The target is a Roadblock/LAMTOR2 domain-containing protein from Heterotrichida: MASTMAEIEETMKRLTEPDFILGYAIYSPDAIPIKYKKLEYKQVVQYGALISSLLLRAKTNIRNLDLKPPDTELQTIRIRTLRDTELIISHVNDNFMLVIQQCEGKNKPQADEGKAEEVKEA

The starting design is an 89-residue minibinder: DDDPNYTYGLPFNPNTGNYYLGIYKEEDGDEYDRELKVAFKISKDDYDELEKEVKKSGKGFVKLTKKEAEELKEEYKKKYKPLIEYPFN

The site centers on a target strand running from Ile34 to Lys37, which pairs backbone to backbone with the binder's third strand. Target Lys35, Lys37 and Lys38 make this stretch positively charged. Nearby, the target offers nonpolar Ile32 and Pro33 and a helical surface bearing Tyr41, Ala49 and Ser53.

All structures and binding outcomes here are computed, and none has been measured. Each mutant is made from the best design so far, called the template, and compared with it.

## Mutant 1: Y24P

The swap modeled here is Y24P, and it appears to impair binding. In the binder's second strand, Tyr24 hydrogen-bonds to the backbone of target Pro33 and rests against target Pro33 and Tyr41. Proline keeps none of these contacts and, lacking a backbone NH, probably also disturbs the strand.

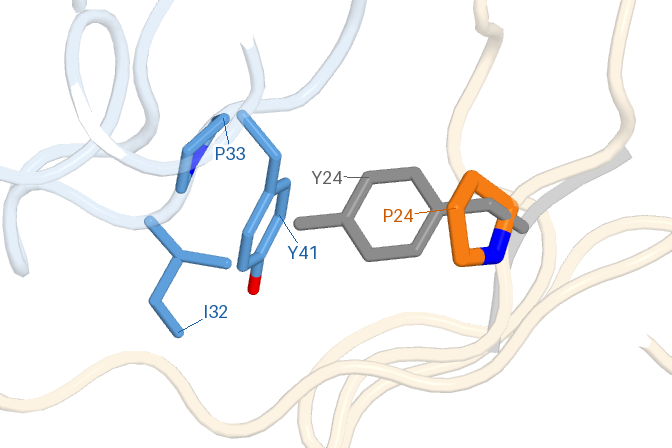
Y24P, with the old side chain in gray, the new one in orange, and target Ile32, Pro33 and Tyr41 in blue. Throughout, dashed lines are the polar contacts of just the one model drawn; the text counts only contacts that most of the models share.

## Mutant 2: A39R

Against the template, A39R likely loses heavily on binding. Binder Ala39, in the third strand, sits against target Ile32. With arginine there, the complex cannot be modeled reliably, suggesting that this nonpolar spot cannot accommodate a long, charged side chain.

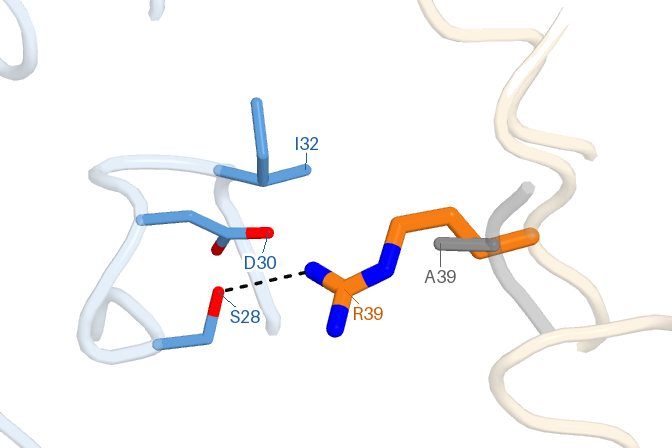
A39R beside target Ser28, Asp30 and Ile32.

## Mutant 3: N13S

By the model's reckoning, N13S binds about as well as the template. Binder loop residue Asn13 only grazes target Asp30, Ala31 and Ala49, and serine still brushes Asp30, so there seems little to lose.

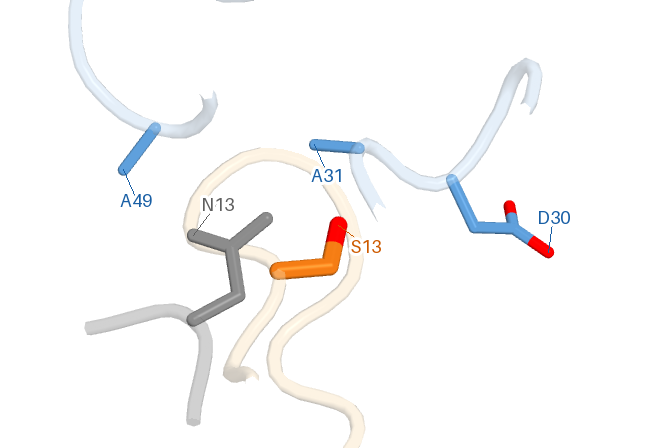
N13S near target Asp30, Ala31 and Ala49.

## Mutant 4: Y24S

With Y24S in place, the binder appears to match the template in predicted binding. Serine gives up the contacts with target Pro33 and Tyr41, while binder Asp33 gains a possibly compensating salt bridge to target Lys35. Since serine and proline shed the same contacts, proline's penalty may come from its effect on the backbone.

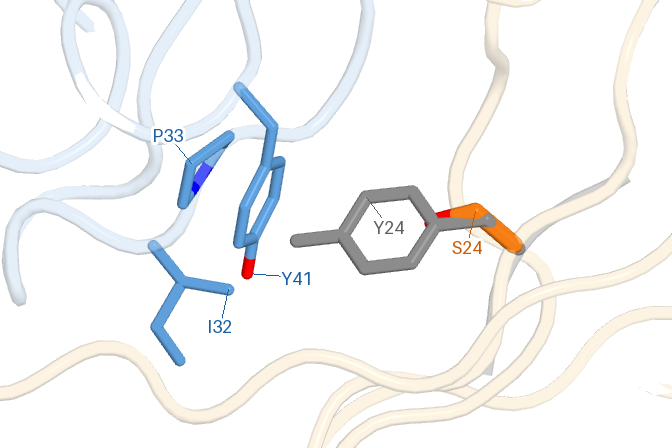
Y24S with target Ile32, Pro33 and Tyr41.

## Mutant 5: N15L and K59Q

The predicted effect of N15L with K59Q on binding is negative. Binder Asn15 hydrogen-bonds to target Ser53 and the backbone of target Ala49, whereas leucine can only lean on Ser53. In another binder loop, Gln59 loses a faint contact with target Lys42. Either swap could be responsible.

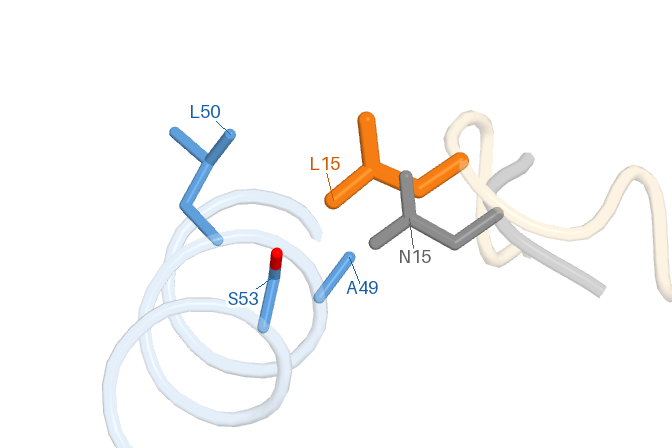
N15L beside target Ala49, Leu50 and Ser53.

## Mutant 6: N15S and I84L

N15S with I84L makes for an essentially unchanged binder in the model. Binder Ser15 has no lasting target contact, and Leu84, in the fifth strand, remains at the fringe near target Ser28. The hydrogen bonds of binder Asn15 thus seem dispensable, at least in this pairing.

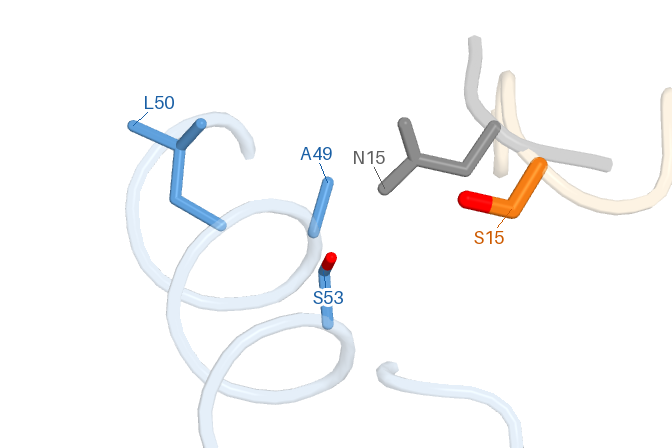
N15S beside target Ala49, Leu50 and Ser53.

## Mutant 7: K59E

Modeled alone, K59E appears to leave binding unaffected. Glutamate could attract target Lys42, but this binder loop position only skims it with either charge.

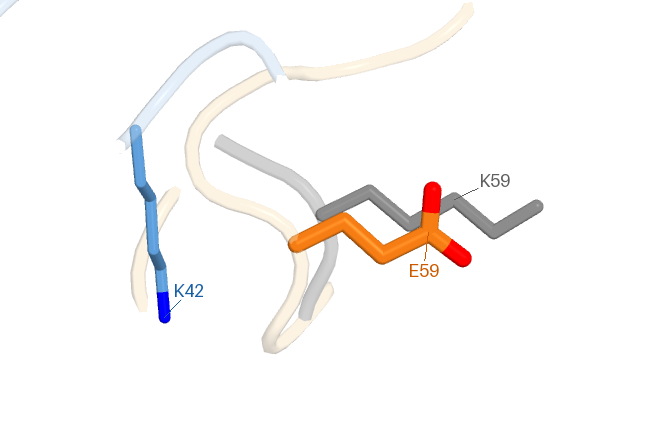
K59E near target Lys42.

## Mutant 8: K73M

Against the template, K73M likely wins on binding. Neither lysine nor methionine at this position in the binder's second helix keeps contact with the target, so the contacts do not explain the gain. This mutant becomes the template.

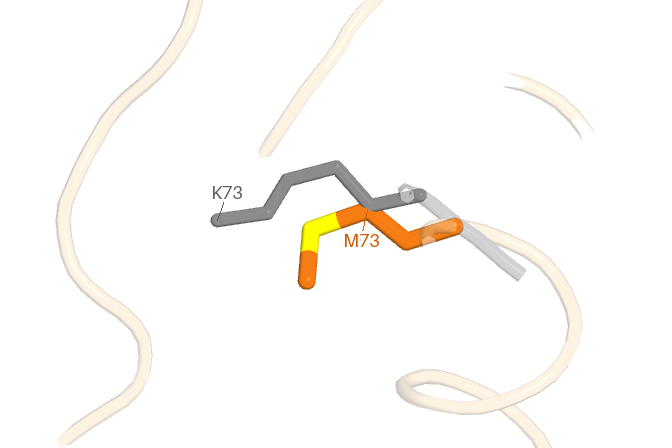
K73M, with no target residue close enough to draw.

## Mutant 9: Y32D

By the model's reckoning, Y32D is a stronger binder than the template. The binder loop keeps its backbone hydrogen bond to target Lys38 but loses the ring's packing against target Lys38, Leu39 and Glu40. Binder Asp33 trades its bond to the Lys38 backbone for salt bridges to target Lys35 and Lys37, and binder Tyr24 now meets target Tyr36. A small acidic residue plausibly suits this lysine-rich edge. Y32D is carried forward.

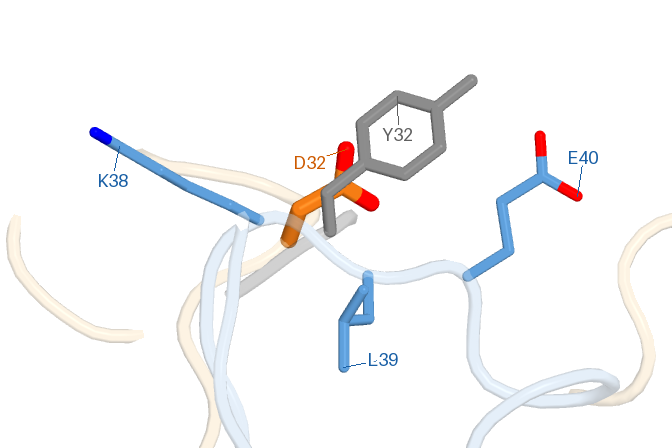
Y32D alongside target Lys38, Leu39 and Glu40.

## Mutant 10: L36A

With L36A in place, the binder is predicted to underperform the template. Alanine preserves both the strand pairing and the contact with target Ile34, but probably buries less of that nonpolar side chain than leucine does. Among other shifts, binder Tyr86 leaves target Met1.

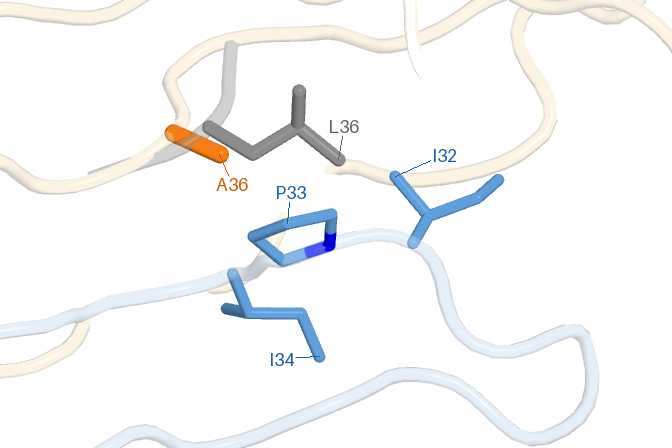
L36A with target Ile32, Pro33 and Ile34.

## Mutant 11: D32Y and K59E

The computed effect of D32Y with K59E on binding is negative. Binder Tyr32 again lies against target Lys38 and Glu40, and binder Asp33 loses its salt bridges. Because K59E alone is neutral in mutant 7, undoing Y32D is the likelier cause.

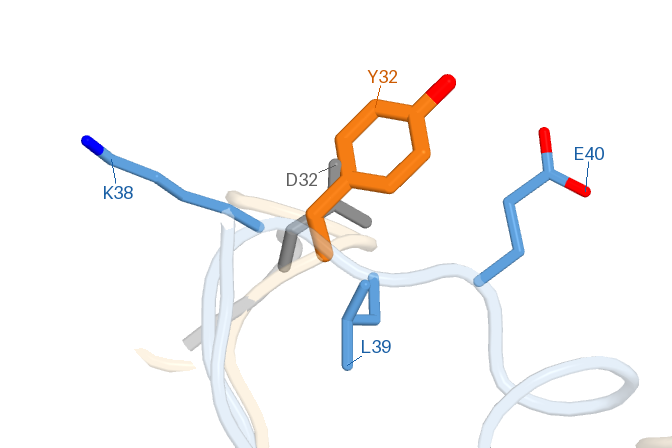
D32Y alongside target Lys38, Leu39 and Glu40.

## Mutant 12: G60V

G60V makes for a far worse binder in the model. Valine presses on target Tyr41 and Lys42, which the binder's loop glycine only skirts. Hydrogen bonds from binder Tyr24 to target Tyr41 and from the binder's Gly58 backbone to target Lys42 disappear. The branched side chain may crowd the interface or distort a loop that needs glycine's flexibility.

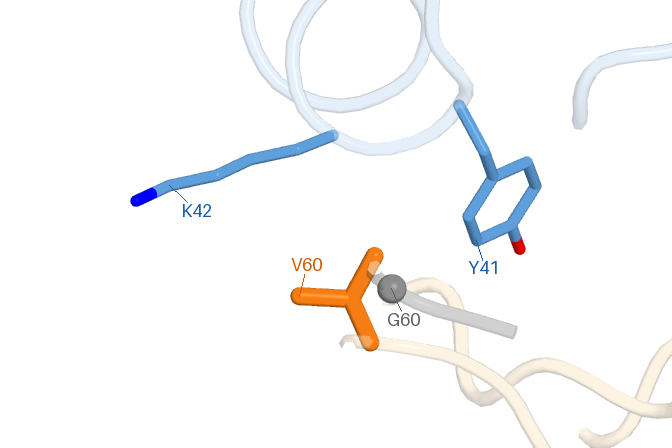
G60V beside target Tyr41 and Lys42.

## Mutant 13: L83F

The swap modeled here is L83F, and it appears to leave binding much the same. In the binder's fifth strand, phenylalanine makes fuller contact with target Asp30 and Ile32 than leucine, while binder Tyr86 loses target Met1. These changes may cancel.

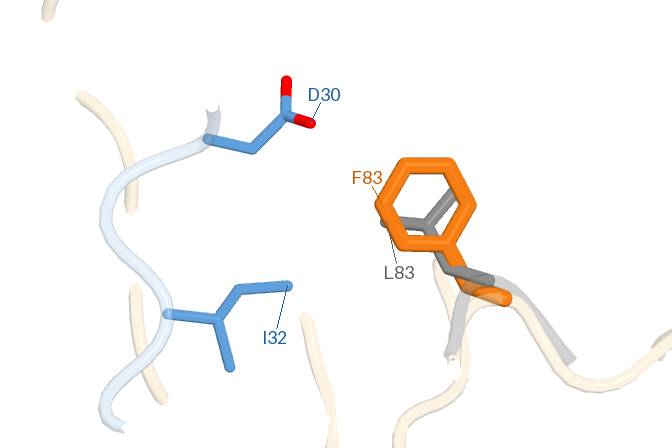
L83F near target Asp30 and Ile32.

## Mutant 14: I84V

Against the template, I84V likely loses on binding. Binder Ile84 just reaches target Ser28 and Ile32, and valine falls short. Binder Tyr24 also slips off target Tyr36. With leucine tolerated in mutant 6, side-chain size may matter here.

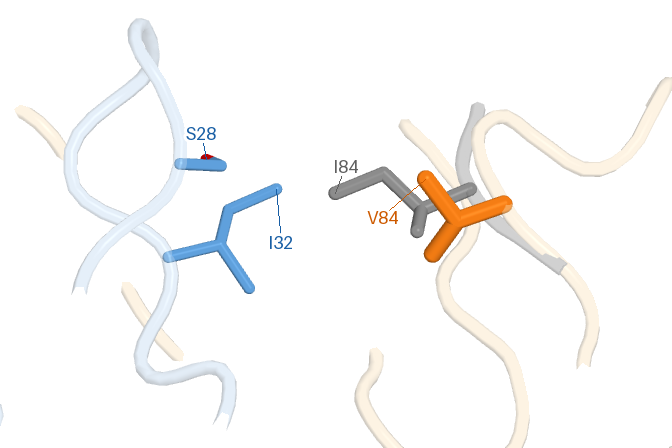
I84V near target Ser28 and Ile32.

## Mutant 15: L10Q and Y24I

By the model's reckoning, L10Q with Y24I gives a weaker binder than the template. Binder Ile24 still touches target Tyr36 and Tyr41 but cannot supply tyrosine's hydrogen bonds to target Pro33 and Tyr41. The backbone of binder loop residue Gln10 gains a bond to Tyr41, while bonds elsewhere to target Tyr36 and Lys42 are lost. The swaps' effects cannot be separated.

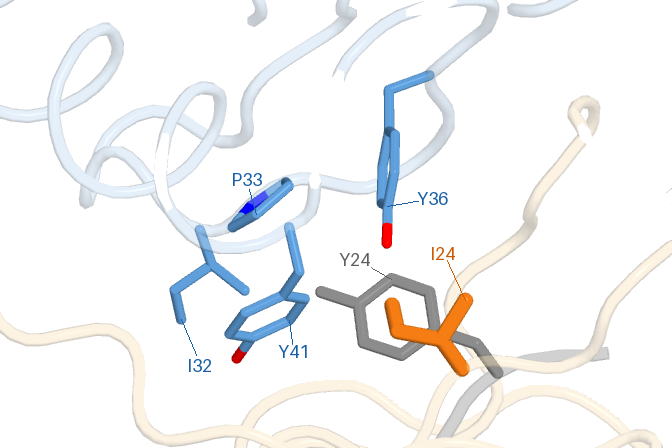
Y24I among target Ile32, Pro33, Tyr36 and Tyr41.

## Mutant 16: N13E and R34I

With N13E and R34I in place, the binder is expected to underperform the template. Binder Asn13 by now hydrogen-bonds to the backbone of target Asp30, whereas glutamate rests on target Ala49. Binder Ile34 keeps the strand pairing with target Tyr36 but lacks arginine's additional hydrogen bond to it. Either loss could contribute.

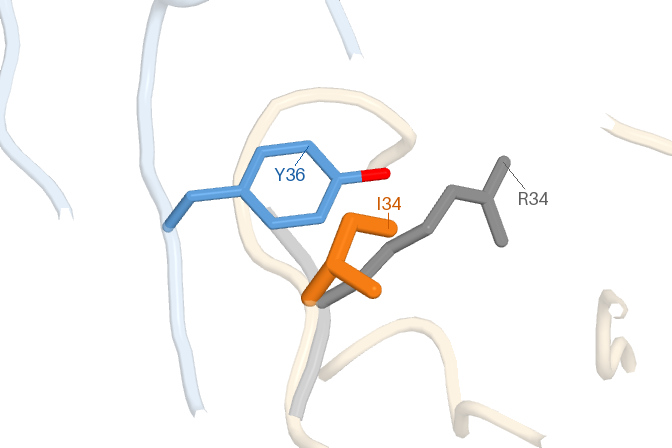
R34I opposite target Tyr36.

## Mutant 17: D33R and E35F

The predicted effect of D33R with E35F on binding is neutral. Both swaps remove salt bridges from the binder's third strand, and Arg33 brings positive charge close to target Lys35 and Lys37. Packing of binder Phe35 against target Ile34 and Lys35 may compensate, or the bridges may be worth little.

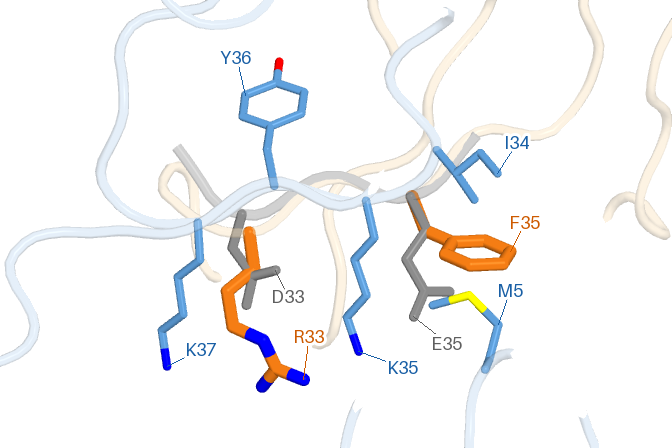
D33R and E35F with target Met5, Ile34, Lys35, Tyr36 and Lys37.

## Mutant 18: E35V and K59E

E35V with K59E makes for a better binder in the model. Binder Val35 gives up a salt bridge to target Lys35, binder Asp33 loses its bridge to target Lys37, and binder Glu59 only brushes target Lys42. However, binder Phe88 now settles onto target Met5, Ile34 and Lys35. The smaller, nonpolar valine may make room for the ring, though neither swap is tested alone on this template. Both are carried forward.

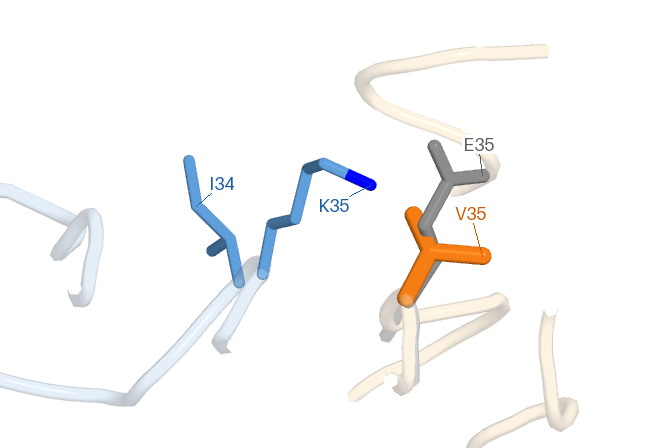
E35V beside target Ile34 and Lys35.

## Mutant 19: D32F and F88H

Modeled together, D32F and F88H appear to impair binding severely. Binder Phe32 keeps the contacts with target Lys38 but removes a negative charge. In the template, binder Phe88 lies against target Met5, Glu9, Ile26, Ile34 and Lys35, and the more polar histidine holds none of them. Uncovering this patch is a plausible cause, but D32F may share the cost.

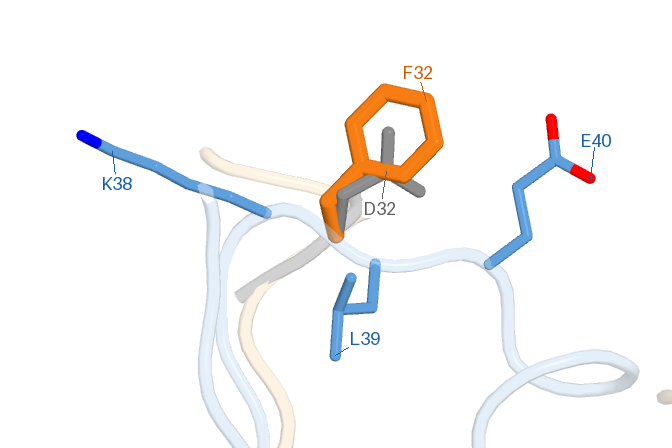
D32F alongside target Lys38, Leu39 and Glu40.

## The resulting design

The best design is mutant 18, which carries Y32D, E35V, K59E and K73M and is predicted to bind far better than the start, with a confidently modeled interface: DDDPNYTYGLPFNPNTGNYYLGIYKEEDGDEDDRVLKVAFKISKDDYDELEKEVKKSGEGFVKLTKKEAEELMEEYKKKYKPLIEYPFN

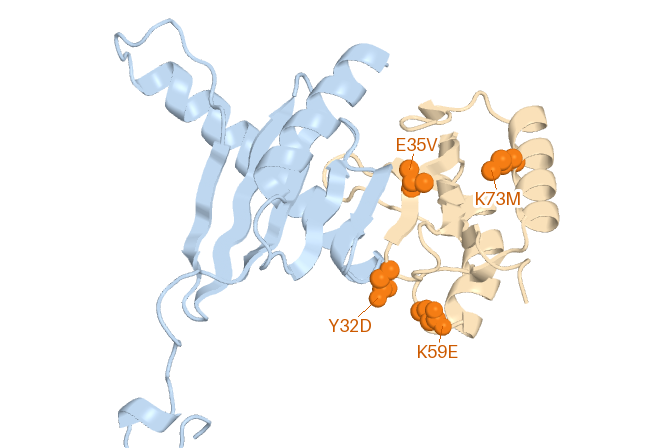
The final complex, with the target in pale blue, the binder in pale orange and side chains that differ from the start as orange spheres.

The predictions favor a binder whose residues 32, 34 and 36 pair through their backbones with target Lys38, Tyr36 and Ile34. Along this binder segment, they prefer aspartate to an aromatic ring at 32 and leucine to alanine at 36. Hydrogen-bonding Arg34 and small, nonpolar Val35 have support only from paired swaps.

Around that strand, the models favor close nonpolar packing: small binder Ala39 and larger Ile84 against target Ile32, and probably binder Phe88 on the patch around target Met5 and Ile34. Binder Tyr24 and Asn15 add hydrogen bonds, though serine is tolerated at each on the starting template, and individual salt bridges seem expendable. On the binder, the predictions argue against proline at 24, shortening 36 or 84, and especially a long, charged side chain at 39 or a branched one in place of Gly60.